# Tuning a nanobody against an ACT domain-containing protein

The target was an ACT domain-containing protein from Pseudonocardiaceae, possibly just one domain of the full protein. Its binding site combined a beta strand with neighbouring loops and a helix.

Target sequence: MSITAFQVPAPRSSMLVRRRIATYFVGGVEQIPGLLEALGCLVHDLSVDVRDGVRESTMTCAVLIDAAEVEPLLNRLRDLTSVVSAELV

Starting nanobody: QVQLVESGGGLVQAGGSLRLSCAASERISDFVAVGWFRQAPGKEREFVAAILFSGLLIDYADSVKGRFTISRDNNKNTISLQMNSLKPEDTAVYYCAASSSFRLSDYNEPFSHWGQGTQVTVSS

In silico complex, binder last:
């Protein structure tokens, strides 16, 4: 079994969009579960590159989410102490 | 300079068990992925088992599911592979591997640190 998707409950919507998000964070592997929890939705194409102690680490993924929830999602990520930035890519 | 050193290989009869261990020079909790690969003579290296994302996911190759168990001990800084119900086709050099980056469904590319390997031979 491979983890190509990580599911959490999601609200129903009439305007779902697919977006790729890059999250740049400081710290190590221990930050990843919290980042996934803050996303709060099903993620695909998850890729992680940890550079703890040298430069910021990167998590990229794809989500299918209500268009109106895109900016609130980015702001939830940006509000985490470890996150330097989060952006659409 | 990450160093990974495997131990516990040897000769065992079919149906037997072995436990491999891998000692790391860096904290294993600092890696996104740690795992085991194996290479039989004349074959490509193949994935065996991995612990991903600080233990959030543990994955196994289909050929070893139910027989092998990967584990880690953060205090001893080791990764282990318990191998039960061994078969002659499990004969291979087993390598410990670790990486600070990982992409799902790409076990062949992301591991950047490798041990020297330990031989496991299963006689019929």

Numbering runs sequentially along each chain, without an antibody scheme, and residues belong to the nanobody unless labelled as the target's. Every structure and binding outcome described here was computed rather than measured.

In the starting model, CDR3 formed backbone hydrogen bonds with target L46, V48 and V50, while CDR1 and CDR2 covered hydrophobic residues including target V29, I32 and L36. Each mutant was made from, and compared with, the best design so far, called the baseline.

## The hydrophobic patch and the strand beside it

The first mutant combined L56R and S101D. L56 had rested against target F6 and L36, and S101 against target D49. Predicted affinity decreased, and no reliable binding pose emerged. Either swap could have been responsible, since one brought charge to a hydrophobic patch and the other put two acidic groups side by side.

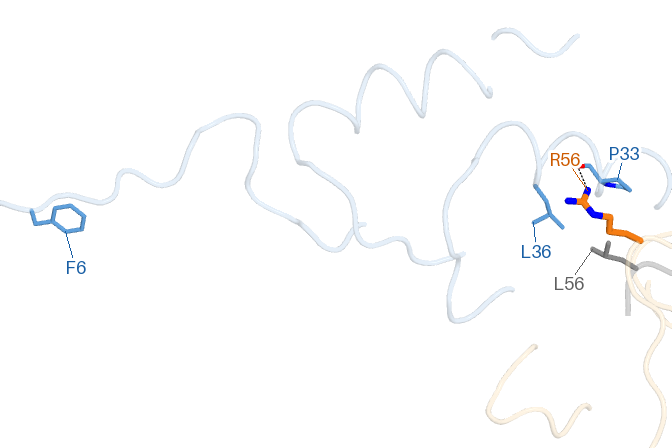
L56R beside target F6, P33 and L36, with the old side chain gray, the new one orange and target residues blue. Dashes in these pictures mark polar contacts in a single prediction; the description keeps to bonds found in a majority of the models.

Next came L57S with R103L. L57 had no consistent contact with the target, and R103 only grazed target L46 and S47. The pair was expected to reduce affinity. The nanobody could not be placed with confidence, and those sparse original contacts did not explain why.

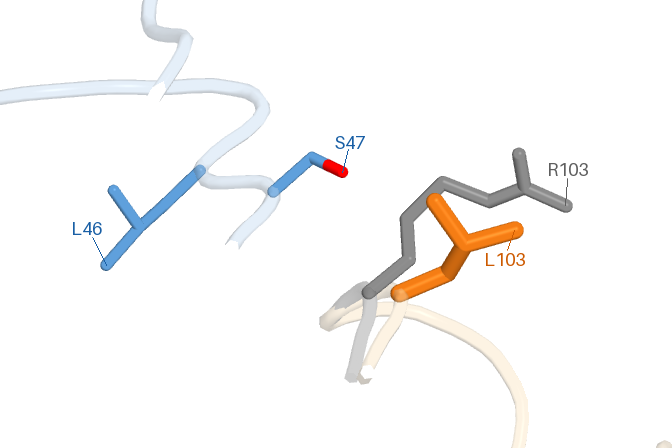
R103L near target L46 and S47.

F31L, on its own, replaced a CDR1 ring that just brushed target V29. Predicted affinity fell, and the pose became uncertain. With so little direct contact at stake, an effect on loop shape in this particular background was one possibility.

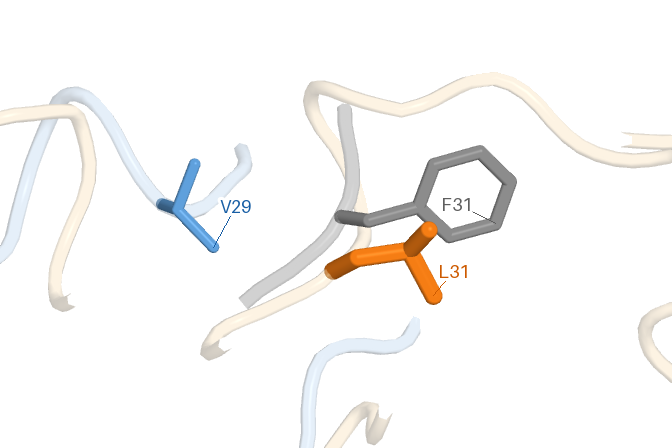
F31L beside target V29.

L56G removed the side chain lying against target F6 and L36, while F102L changed a residue whose backbone bonded to target V48. Together they lowered predicted affinity and left no dependable pose. Lost hydrophobic contact at position 56 was a plausible cause, though F102L may have contributed.

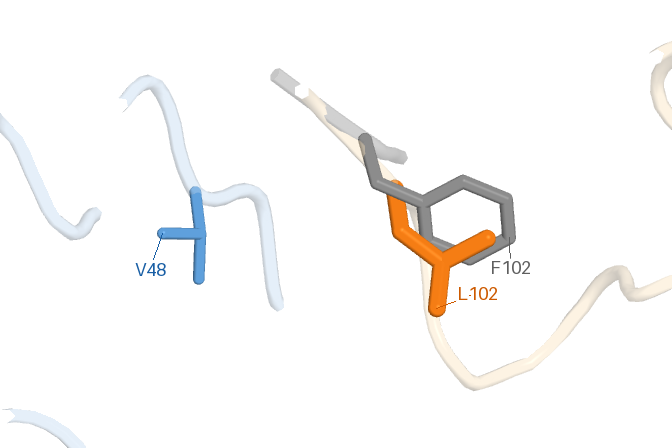
F102L next to target V48.

V32F enlarged a CDR1 residue nestled among target V29, V48 and V50. This swap was expected to reduce affinity. The model gave no convincing placement, and the likely reason was that a space suited to valine could not take an aromatic ring.

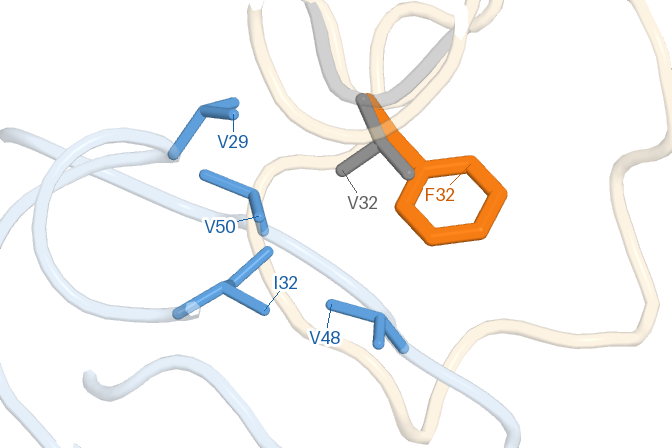
V32F overlaid on the baseline pose, with target V29, I32, V48 and V50.

V32K put lysine among those same target valines, and L56I moved the branch point of the side chain facing target F6 and L36. Predicted affinity decreased, with the binding geometry unresolved. Burying a long, charged side chain seemed the likelier problem, but the swaps were not separated.

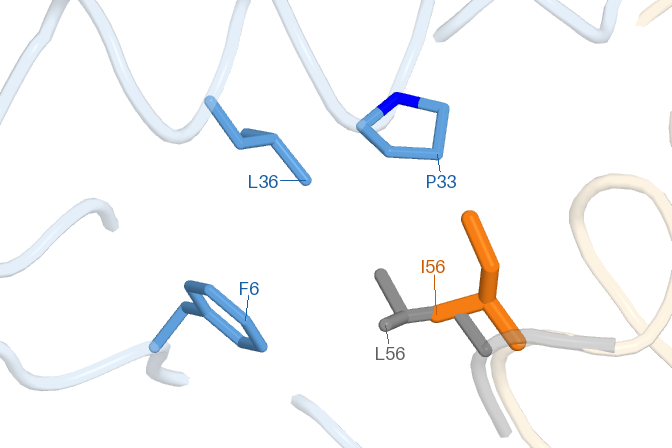
L56I overlaid on the baseline pose, with target F6, P33 and L36.

## CDR3 and the rim around target V29

S100D was paired with R103L. S100 had shared a backbone hydrogen bond with target V50, and R103 had lightly touched target L46 and S47. The result was a drop in predicted affinity and no trustworthy pose. An aspartate near target D49 might have been unfavorable, although R103L had also appeared in an earlier losing pair.

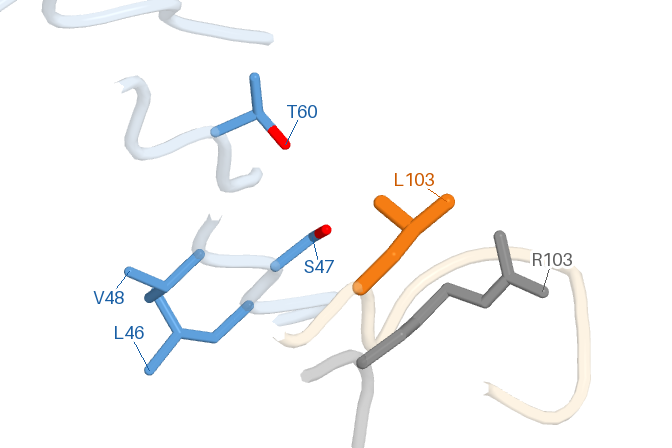
R103L superimposed on the baseline pose, with target L46, S47, V48 and T60.

F31H and S100A altered the ring skimming target V29 and the serine bonded through its backbone to target V50. This mutant was expected to reduce affinity, and its placement was uncertain. Alanine can make the same backbone bond, so the contacts offered no clear cause.

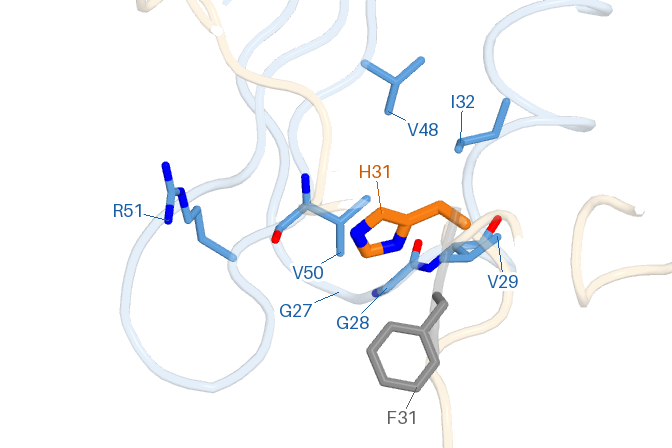
F31H superimposed on the baseline pose, with target G27, G28, V29, I32, V48, V50 and R51.

S54K lengthened a CDR2 residue lying against target V29, and F102G stripped the side chain from the backbone partner of target V48. Predicted affinity went down without a settled pose. Lysine may have crowded the helix, or glycine may have loosened CDR3.

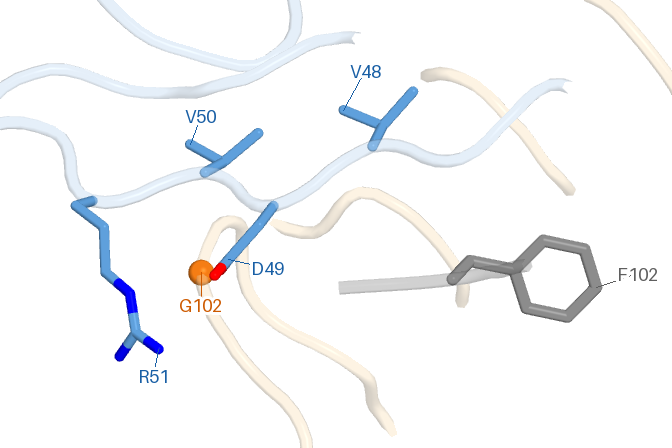
F102G overlaid on the baseline pose, with target V48, D49, V50 and R51.

S54Y changed only the serine against target V29. It was expected to reduce affinity, so the starting design remained the baseline. No reliable pose was found, but this single swap suggested that position 54 had little room for bulk.

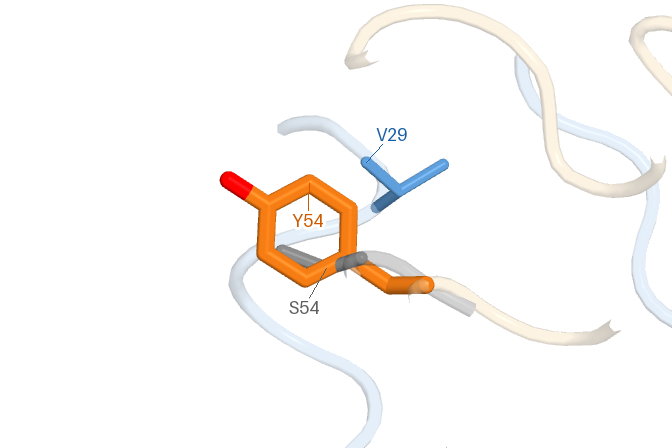
S54Y beside target V29.

D30K reversed a CDR1 charge at the fringe of target V29 and V50, while R103S shortened the arginine grazing target L46 and S47. Predicted affinity increased, and both swaps entered the baseline. K30 still made only glancing contact, whereas S103 settled against target S47. A small polar residue may have suited the strand, or lysine may have complemented the acidic target D49 and D52.

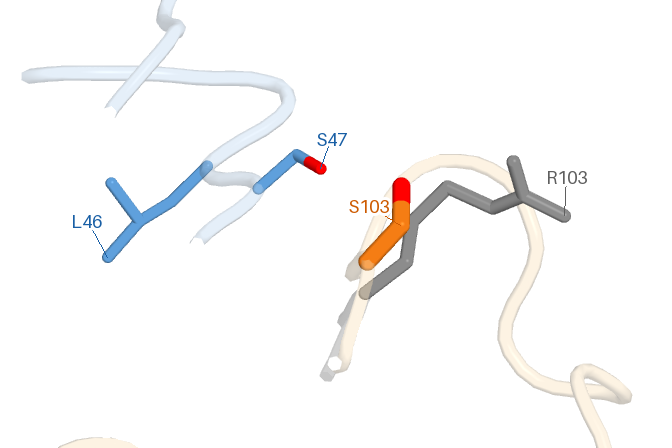
R103S near target L46 and S47.

F31L returned, now with S100W. F31 had brushed target V29, and S100 had bonded to the backbone of target V50. The combination was expected to enhance affinity and was carried forward. L31 and W100 kept those same contacts, while L56 lost its packing against target L36, so the contacts did not explain the gain. Since F31L alone had fared worse earlier, the tryptophan or the changed background presumably mattered.

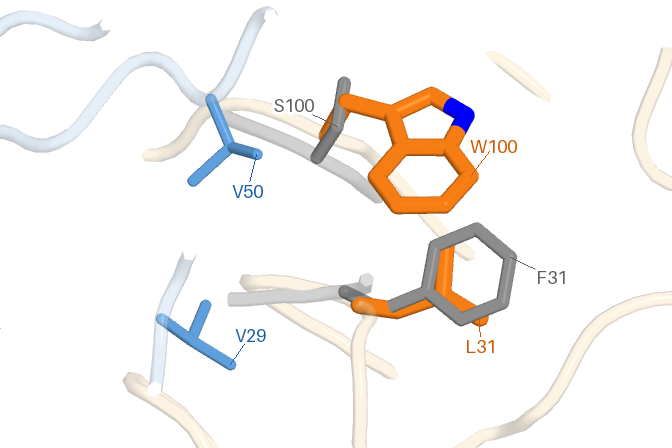
S100W and F31L with target V29 and V50.

F102V shrank the residue backbone-bonded to target V48, and S103R restored arginine where serine had sat against target S47. Predicted affinity decreased. The backbone bond survived, R103 also lay against target S47, and F53 picked up contact with target I32. Nothing obvious was lost, though the result fitted a preference for phenylalanine at 102, serine at 103, or both.

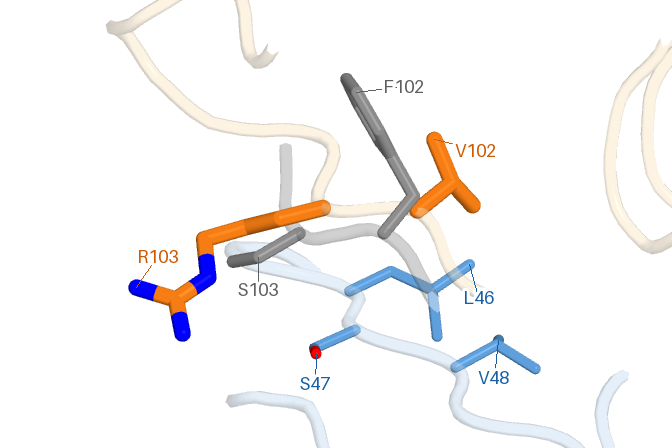
F102V and S103R along target L46, S47 and V48.

S54G removed the small side chain resting on target V29. Predicted affinity rose, and glycine joined the baseline. G54 made only faint contact with target V29, so less contact was favored here. Glycine may have relieved crowding or allowed an easier CDR2 turn, consistent with the tyrosine and lysine mutants.

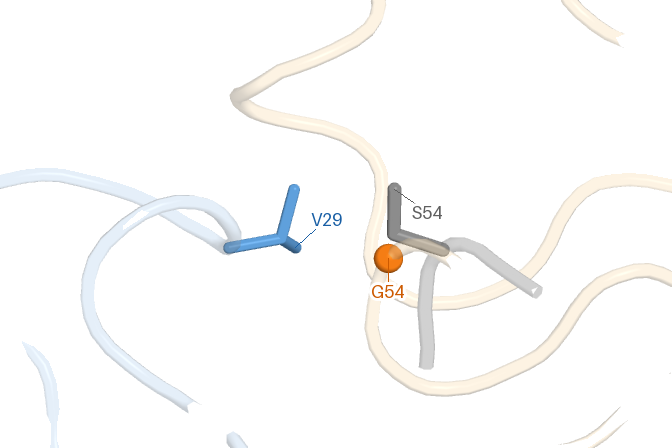
S54G beside target V29.

## The central strand and the CDR1 backbone

F53E replaced the CDR2 ring covering target L46 and V48, and S101Y enlarged the serine against target D49. Predicted affinity decreased sharply, and no credible pose remained. A carboxylate on that hydrophobic surface was probably costly, although tyrosine could also have crowded the strand.

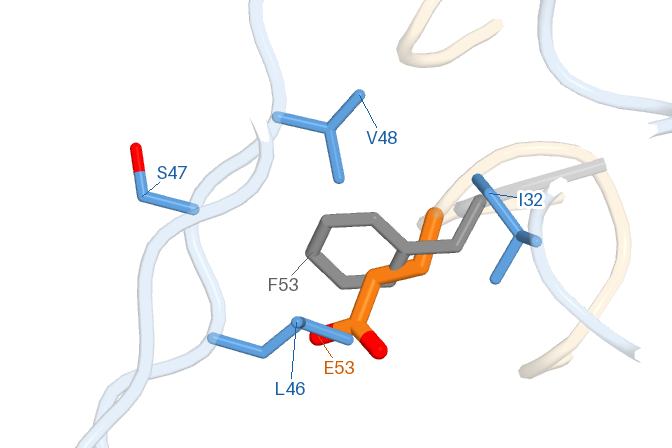
F53E overlaid on the baseline pose, with target I32, L46, S47 and V48.

S29T came with the reversion W100S. In the baseline, nanobody S29 made a backbone hydrogen bond with target V29, as W100 did with target V50. These swaps were expected to enhance affinity, and both were kept. The bonds persisted, leaving the gain unexplained by contacts, but tryptophan was evidently dispensable in this background.

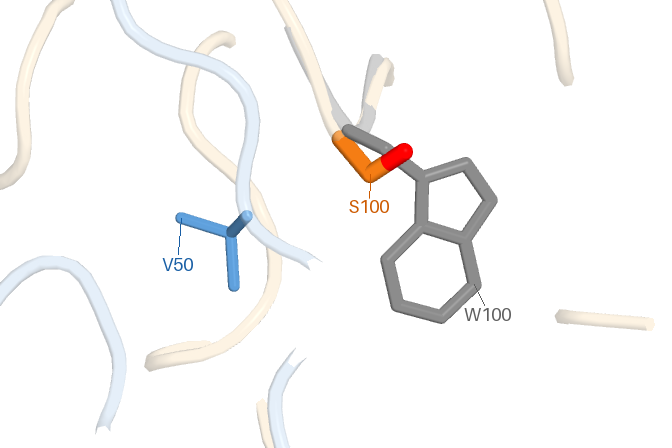
W100S next to target V50.

## The loop at target D45 and L46

S103A removed the hydroxyl from the serine against target S47, and L104F enlarged the backbone partner of target L46. A large decrease in predicted affinity followed. A103 still met target S47, F104 kept the bond and added packing on target L46, and F53 gained contact with target I32. However, S105 lost its contact with target D45. The ring may have displaced this end of CDR3, or the missing hydroxyl may have mattered.

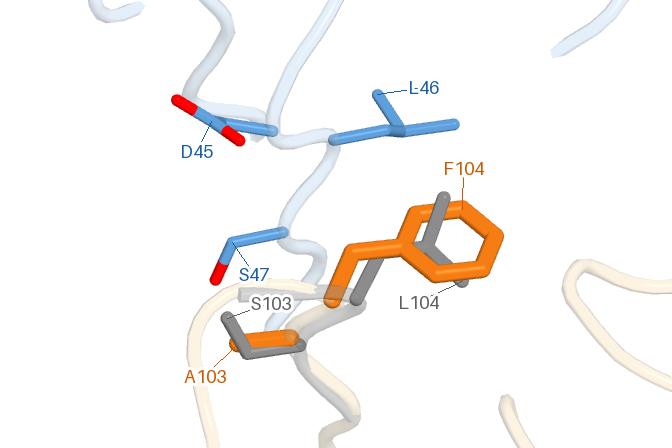
L104F and S103A along target D45, L46 and S47.

S101G and S105N changed the serines lying against target D49 and D45, respectively. They were expected to reduce affinity. N105 held on to target D45, but G101 only skimmed target V48 and D49. Lost packing or added flexibility at 101 was a reasonable explanation, without ruling out an effect of asparagine.

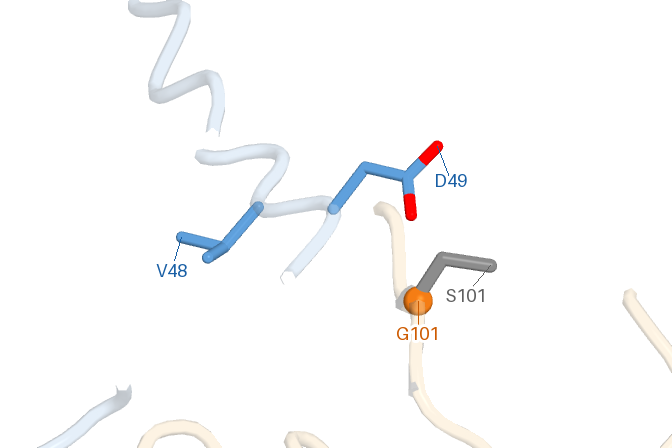
S101G near target V48 and D49.

G54L added bulk where glycine had just reached target V29, and S105A trimmed the serine against target D45. Predicted affinity dropped steeply, and the pose could not be established. Crowding at 54 would have matched the other swaps there, though losing a hydroxyl beside the target's aspartate may have added to the cost.

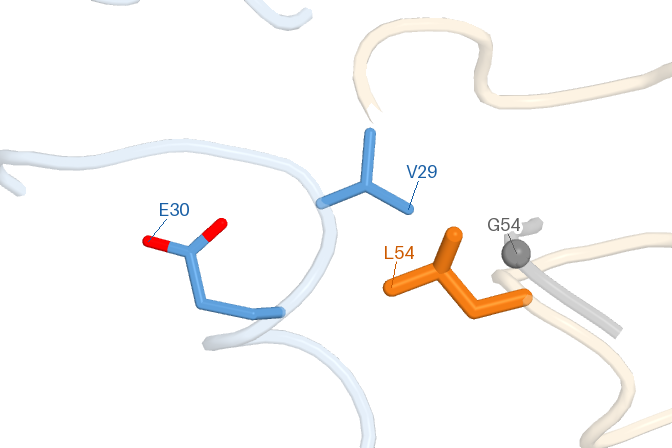
G54L beside target V29 and E30.

## The whole interface

The best design carried S29T, D30K, F31L, S54G and R103S, with position 100 back at serine. Its predicted affinity was far higher than that of the starting nanobody. The interface was modelled with confidence, with K30 now lying against target V50 and D52, and L56 again meeting target L36.

Final nanobody: QVQLVESGGGLVQAGGSLRLSCAASERITKLVAVGWFRQAPGKEREFVAAILFGGLLIDYADSVKGRFTISRDNNKNTISLQMNSLKPEDTAVYYCAASSSFSLSDYNEPFSHWGQGTQVTVSS

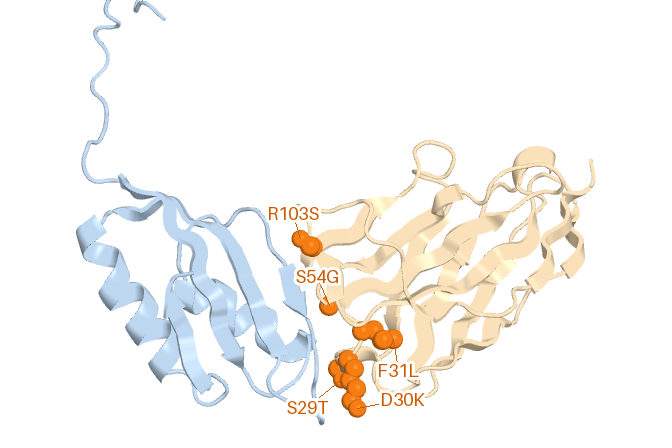
The final complex, with the target pale blue, the nanobody pale orange and side chains that differ from the start as orange spheres.

The predictions favored a binder that followed the target strand backbone to backbone, with S100, F102 and L104 bonding to target V50, V48 and L46, while T29 anchored CDR1 to target V29. Small polar side chains suited positions 101, 103 and 105, opposite target D49, S47 and D45. The hydrophobic patch was best covered by compact V32, aromatic F53 and aliphatic L56, with lysine at 30 by the acidic edge and glycine at 54 by the helix.

Single swaps argued most directly against bulk at 32 and 54. Paired swaps suggested, less firmly, avoiding charge at 32, 53 and 56, acidic residues near target D49, smaller replacements for F102, and an aromatic ring at 104.